Side-chain changes in a minibinder for a bacterial CBS domain-containing protein

The surface we are looking at, on a CBS domain-containing protein from bacteria, consisted mostly of strands and loops, with hydrophobic side chains lying among charged ones. Over it sat a minibinder of 76 residues.

The target sequence: MTKSPQSIGLAQNLAHAHKLMREHRIRHLPVLDGGILVGVISERDLHLIETLRDVDPEKVTVEEAMTPAVYTISPDAPLDEVSREMAEHKYGSAIVLDRGKVVGVFTMTDGMRALAHLLEARRAELRSGNPRDVPRAPRRARSSLIRAS

The starting binder: RTEVARAMQAKSGYKFRAAYNEEKGVYEIEIHRDTTGSLEEFPEDGLLSISKFSTLEEAKEWIEENATEIEYEEEQ

A model of the two together, with the target as the first chain:
């Protein structure tokens, strides 16, 4: 989960959205109106609208470019359910709400990172428990076998 | 499922519907765009987001913090 208190208002402009995304190295911003979560705007949303017309990013509001109907999750949402929902509906992110407050953003990249950690932990566990049962590396230790082959 | 409150944030164009979800064991507050000006209707296409709360007290605190007109469905 990317913990980010960064958000943007409906009436702020695309230039401000670009600035926040660059400064904080994020590609999704929750959109708030008076503290109420009303949408999400992504780097992809910005690029699409700016490609389709002669857009002055200082004159276009976040509301005009954002994605309404936000996919939200709680901080303790089961990752298998979240992953299934994001894959099934092609959500690029989930906004994490805790007691009505935005506490983070969970992205597809965060999902891949979590998967990598789980696979690494399983591999370490299998090495300590049963050395004969190599979990997956076609080259046993795929990294080292690749170099030997 | 079991509705516990309806509320609106006057002049901001949002309204809220809170219910207990028995299957998940949480209270959910739906945040809607208010296109009707009334607490009688919550059209599906107005839904913006859903927040989840573990207790009724937490959900009520959120509603009271964010709404100016509140109707509780107080029964049990």
């Amino acid at each position: 989960m990317t913990k980010s208190p960064q958000s943007i208002g409906l009436a702020q402009n695309l230039a401000h959205a670009h600035k926040l995304m660059r400064e904080h190295r994020i590609r999704h911003l929750p959109v708030l109106d008076g503290g109420i979560l009303v949408g999400v705007i992504s780097e992809r949303d910005l690029h699409l609208i700016e490609t389709l017309r002669d857009v002055d990013p200082e004159k276009v509001t976040v509301e005009e470019a954002m994605t309404p109907a936000v996919y939200t999750i709680s901080p303790d949402a089961p990752l298998d359910e979240v992953s299934r929902e994001m894959a099934e509906h092609k959500y690029g992110s989930a906004i994490v709400l805790d007691r009505g407050k935005v506490v983070g953003v969970f992205t597809m990249t965060d999902g891949m990172r979590a998967l990598a950690h789980l696979l690494e932990a399983r591999r370490a566990e299998l090495r300590s428990g049963n050395p004969r049962d190599v979990p997956r590396a076609p080259r046993r230790a795929r990294s080292s076998l690749i170099r030997a082959s | 499922r079991t509705e516990v409150a309806r509320a609106m944030q006057a002049k901001s164009g949002y309204k809220f519907r809170a219910a207990y979800n028995e299957e998940k064991g949480v209270y959910e507050i739906e945040i809607h765009r208010d296109t009707t000006g009334s607490l009688e209707e919550f059209p599906e296409d107005g839904l913006l987001s859903i927040s989840k709360f573990s207790t009724l007290e937490e959900a009520k605190e959120w509603i009271e913090e964010n709404a100016t007109e509140i109707e509780y469905e107080e029964e049990q």

All structures and changes in binding came from computation, and none was measured in a lab. Each mutant was made from the best design so far, which I will call the baseline, and compared with it. Residues belong to the binder unless I assign them to the target.

Tyr14→Phe likely made the binder much looser than the baseline, according to the prediction. Tyr14, on the second strand, had hydrogen-bonded to target Asp33 and rested against both it and target Val38. Phenylalanine kept the ring but lacked the hydroxyl, and the mutant could not be placed reliably, which suggested that the hydrogen bond mattered.

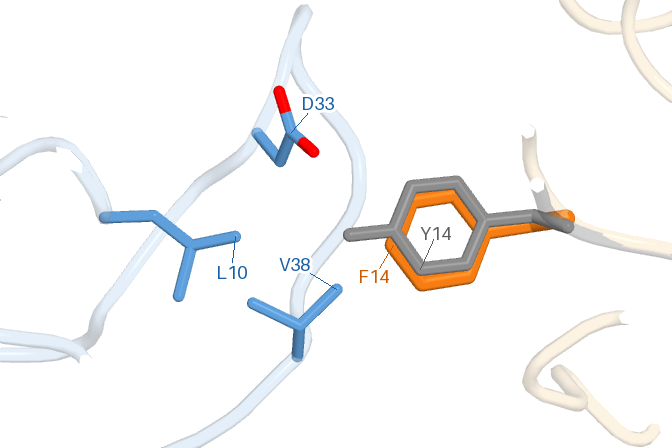
Tyr14→Phe laid onto the baseline pose, with the old side chain gray, the new one orange, and target Leu10, Asp33 and Val38 blue. Dashes in these pictures mark polar contacts in a single prediction; some don't hold up in repeat predictions, and the text doesn't count them.

Once Ile31→Val + Ser51→Thr + Ala59→Leu was made, the predicted interaction was undermined. Ile31 had leaned on target Ile36, Ser51 had grazed target Leu97 and Gly100, and Ala59 had no lasting contact. No dependable complex emerged, and the three effects could not be separated.

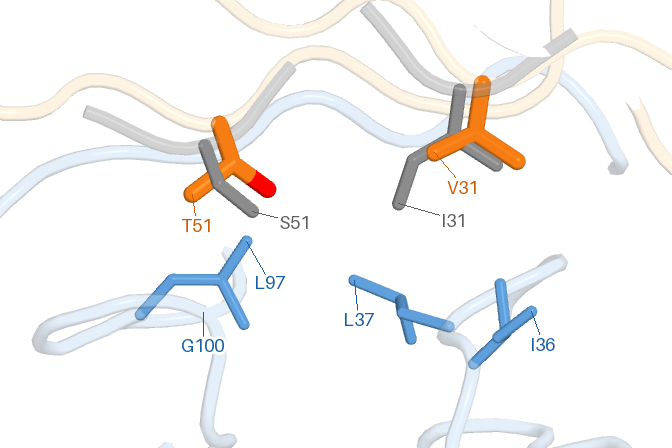
Ser51→Thr and Ile31→Val with target Ile36, Leu37, Leu97 and Gly100.

The bottom line on Asn66→Gly was poorer predicted binding. Asn66, in the helix, had lain against target Ile36, and the mutant's position was uncertain. Glycine removes the side chain and tends to destabilize helices, and either effect could have contributed.

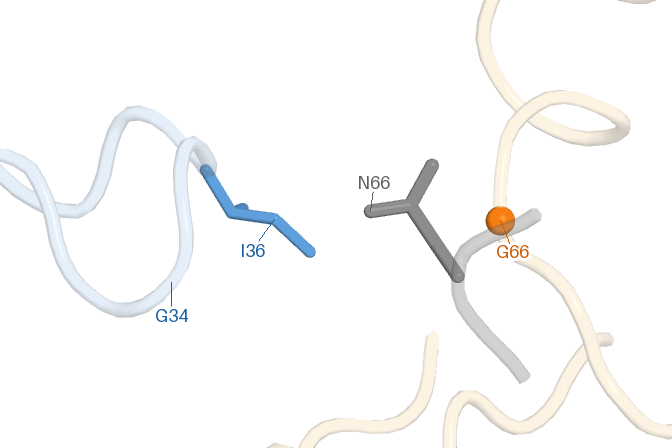
Asn66→Gly beside target Gly34 and Ile36.

For Ala19→Tyr + Ser38→Asp + Ser51→Ile, the computed call was worse. Of these positions only Ser51 had touched the target, and lightly. A branched side chain there may have crowded the interface, but without a trustworthy pose that remained a guess.

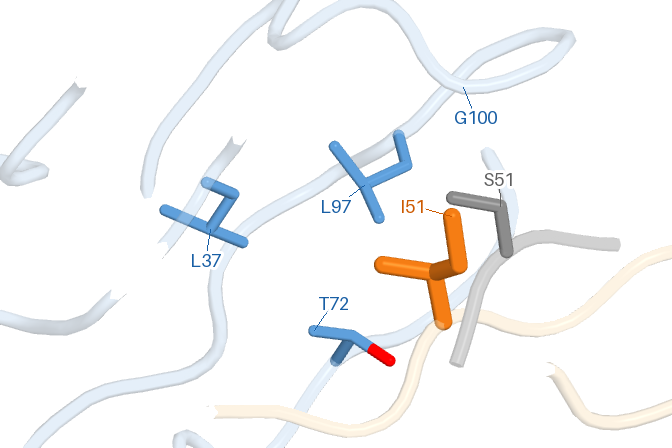
Ser51→Ile among target Leu37, Thr72, Leu97 and Gly100.

Leu48→Val + Ser49→Arg + Ser51→Gln was expected to give a far looser binder. All three sat on the fourth strand, where Leu48 had touched target Val38 and paired its backbone with target Val70, while Ser49 had hydrogen-bonded to the backbone of target Leu37. The mutant found no convincing fit, perhaps because the new side chains disturbed this close pairing.

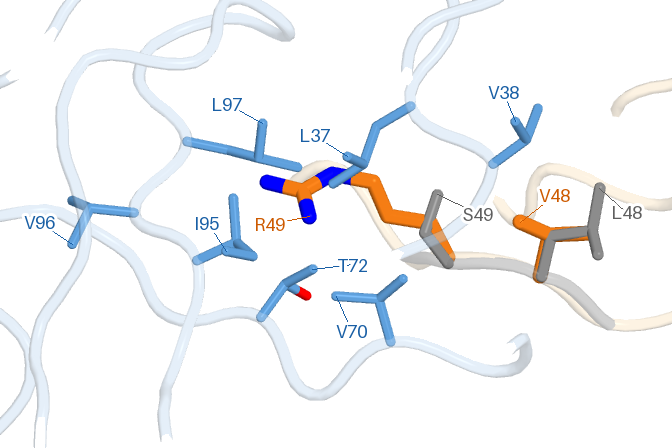
Ser49→Arg and Leu48→Val laid onto the baseline pose, near target Leu37, Val38, Val70 and Thr72.

With Ser12→Arg in place, the modelled interaction was greatly strengthened. This loop serine had made no steady contact, whereas arginine lay against target Asp33 and Gly34 and formed a salt bridge with the aspartate. Its length and positive charge apparently let it reach an acidic group that Tyr14 already held. This mutant became the baseline.

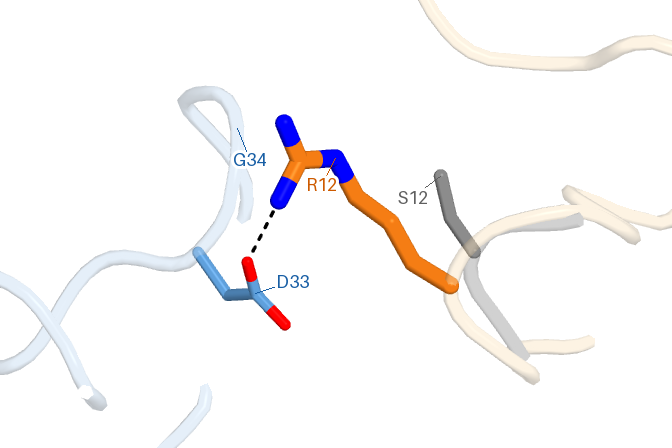
Ser12→Arg beside target Asp33 and Gly34.

The upshot of Arg12→Trp + Ile50→Val + Glu58→Leu was much poorer predicted binding. Tryptophan could not keep the salt bridge to target Asp33, and leucine removed an acidic side chain that had rested on target Arg99. Valine could in principle keep Ile50's backbone hydrogen bond to target Thr72. No reliable structure showed which change hurt most.

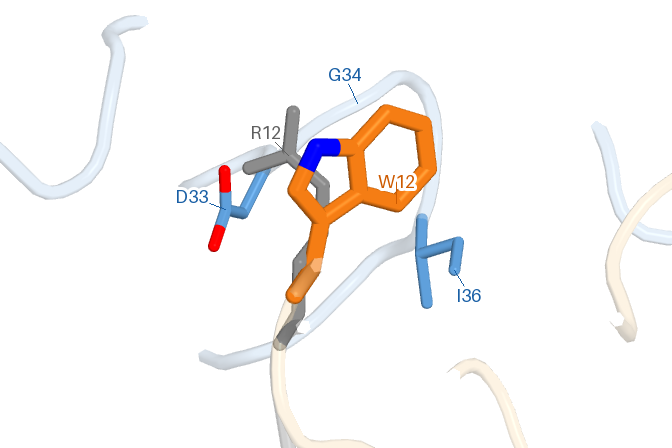
Arg12→Trp with target Asp33, Gly34 and Ile36.

On Leu47→Val + Ile50→Pro + Phe53→Arg, the prediction came out far worse. Leu47 had only brushed target Ala69, but Ile50 had bonded to target Thr72, and Phe53 had covered target Arg99 and Gly100. The binder no longer docked convincingly. A proline within the strand and a positive charge beside the target's arginine were both plausible causes.

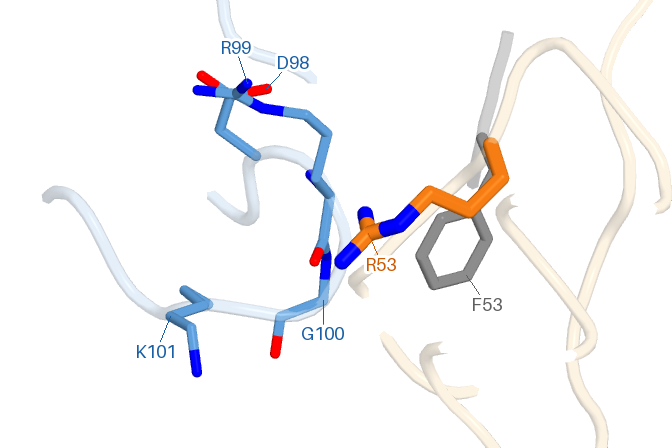
Phe53→Arg laid onto the baseline pose, near target Asp98, Arg99, Gly100 and Lys101.

Ser38→Asp + Glu40→Asp + Ile50→Met was predicted to make a tighter binder. Loop positions 38 and 40 made no steady contact before or after, and Met50 kept the same backbone hydrogen bond to target Thr72. The contacts therefore did not explain the gain. All three changes joined Arg12 in the baseline.

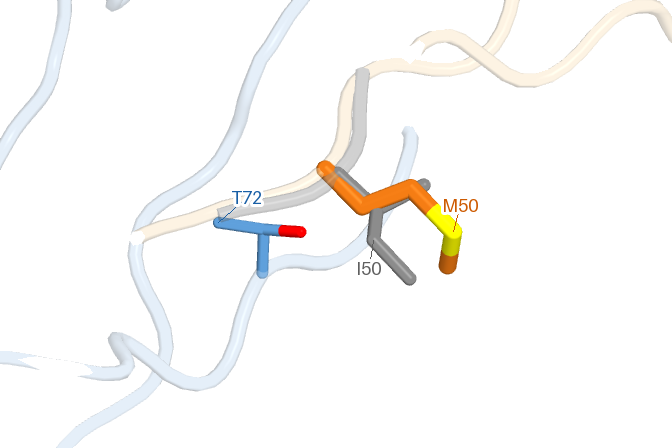
Ile50→Met beside target Thr72.

After Glu58→Tyr, the computed interaction was weakened. Both side chains lay against target Arg99 from the helix, but with tyrosine the binder shifted its pose. A negative charge may have suited that arginine better than a bulky neutral ring did.

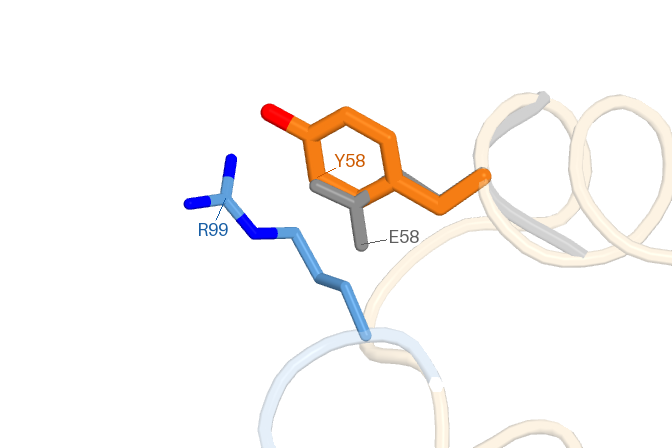
Glu58→Tyr beside target Arg99.

Met50→Pro came down to much poorer predicted binding. Methionine had hydrogen-bonded through its backbone to target Thr72, and the mutant had no well-defined placement. Proline lacks a backbone NH and distorts strands, which could account for this result and partly for the earlier mutant containing Pro50.

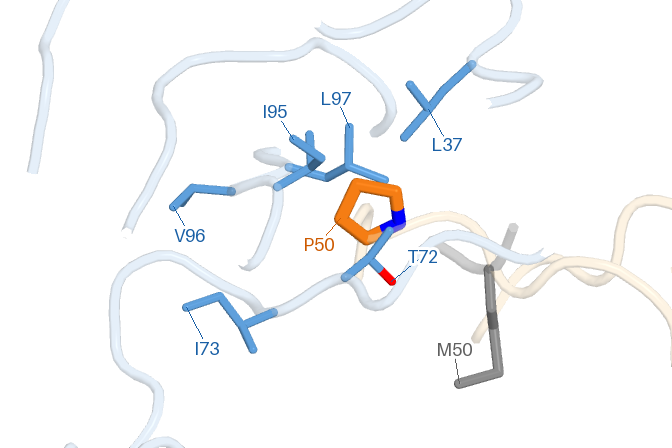
Met50→Pro laid onto the baseline pose, near target Leu37, Thr72, Ile73 and Leu97.

For Ser49→Met, the computed verdict was far worse. Serine had nestled against target Leu37 and hydrogen-bonded to its backbone, while methionine gave no credible complex. The site seemed to need a small hydroxyl-bearing residue, consistent with the earlier mutant containing Arg49.

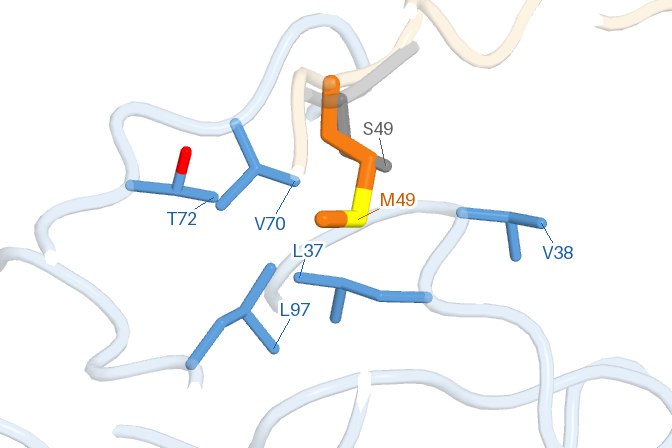
Ser49→Met laid onto the baseline pose, near target Leu37, Val38, Val70 and Thr72.

Leu48→Phe was expected to loosen the binder greatly. In this baseline, Leu48 had pressed on target Val38 and made backbone hydrogen bonds with target Ala69 and Val70. Phenylalanine is also hydrophobic, yet the pose became unreliable, so shape probably mattered beside these paired backbones.

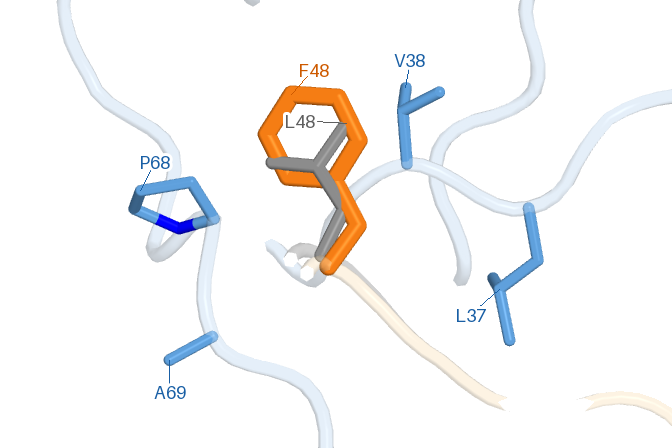
Leu48→Phe with target Leu37, Val38, Pro68 and Ala69.

Once Tyr14→His + Leu48→Tyr + Ser51→Trp was made, the predicted interaction was severely undermined. The changes replaced a hydrogen-bond partner of target Asp33, put another ring beside target Val38, and added bulk near target Leu97 and Gly100. No secure pose resulted, and any of the three could have been responsible.

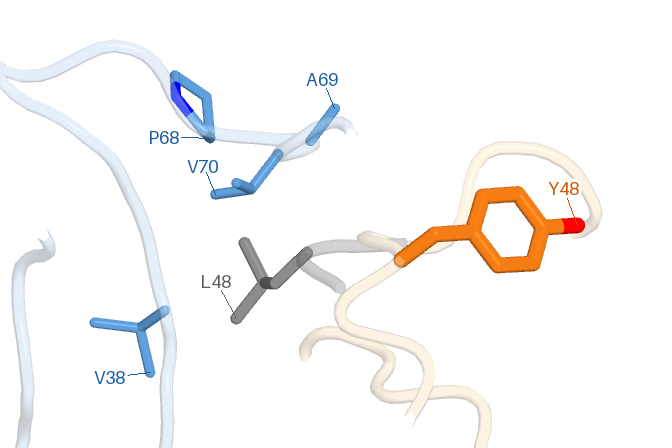
Leu48→Tyr laid onto the baseline pose, near target Val38, Pro68, Ala69 and Val70.

The bottom line on Arg12→Lys was poorer modelled binding. Lysine kept the salt bridge with target Asp33 but lost the packing against that residue and target Gly34. Elsewhere, Trp62 lost its contact with target Gly100. Charge alone seemed insufficient to replace arginine's broad, flat guanidinium group.

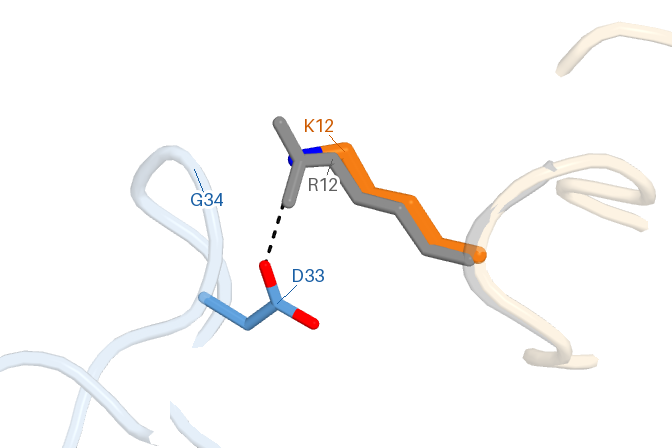
Arg12→Lys beside target Asp33 and Gly34.

For Lys52→Arg, the computed call was better. Lysine, on the fourth strand, had only skimmed target Arg99, whereas arginine hydrogen-bonded to both the backbone and the side chain of target Thr72. Its several hydrogen-bond donors probably made that possible. Trp62 again lost touch with target Gly100, so that contact appeared dispensable. Arg52 was carried into the baseline.

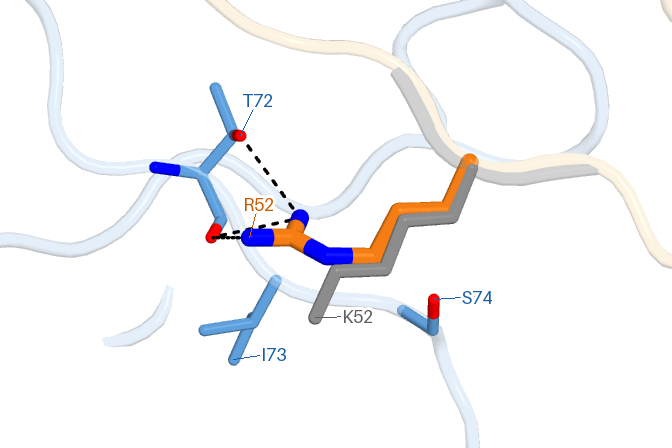
Lys52→Arg with target Thr72, Ile73 and Ser74.

Arg52→His was predicted to leave the binder looser. Histidine made only glancing contact with target Thr72 and Arg99, and the hydrogen bonds to the threonine disappeared. It was presumably too short to reach, and the baseline kept arginine.

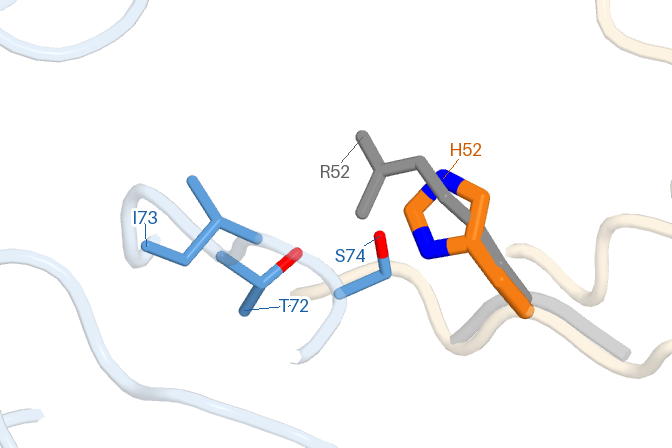
Arg52→His with target Thr72, Ile73 and Ser74.

The best design overall thus carried Ser12→Arg + Ser38→Asp + Glu40→Asp + Ile50→Met + Lys52→Arg, and it was predicted to bind far better than the start. Its interface was modelled with confidence and also included a salt bridge from the binder's Arg33 to target Glu63.

Its sequence: RTEVARAMQAKRGYKFRAAYNEEKGVYEIEIHRDTTGDLDEFPEDGLLSMSRFSTLEEAKEWIEENATEIEYEEEQ

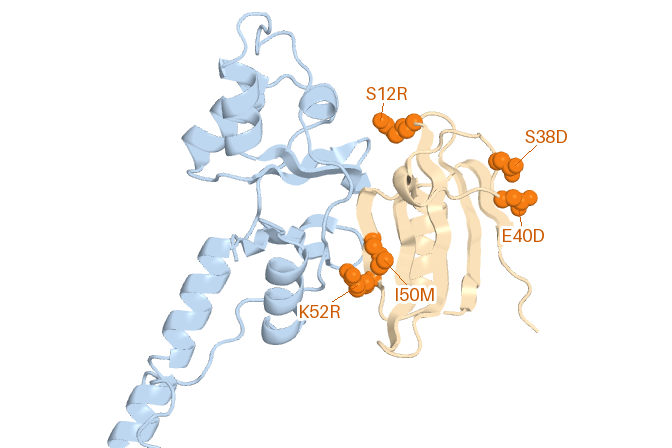
The whole final complex, with the target pale blue, the binder pale orange, and side chains that differ from the start as orange spheres.

So what did this target want from a binder? The predictions favored a strand whose backbone bonded to target Ala69, Val70 and Thr72. Along it they preferred leucine at 48 against target Val38, a small serine at 49 against target Leu37, and arginine at 52 reaching target Thr72, while position 50 accepted isoleucine or methionine. Around target Asp33, they favored arginine at 12 and the hydroxyl of tyrosine at 14. Phe16, Ile31 and Asn66 covered target Ile36, and Phe53 and an acidic Glu58 met target Arg99, though of these only 58 and 66 were changed alone.

The predictions argued against proline at 50, aromatic rings at 48, long side chains at 49, shorter substitutes for the arginines at 12 and 52, phenylalanine at 14, tyrosine at 58 and glycine at 66. Enlarging Ser51 also accompanied poorer predicted binding every time, but always alongside other changes, so that warning was less certain.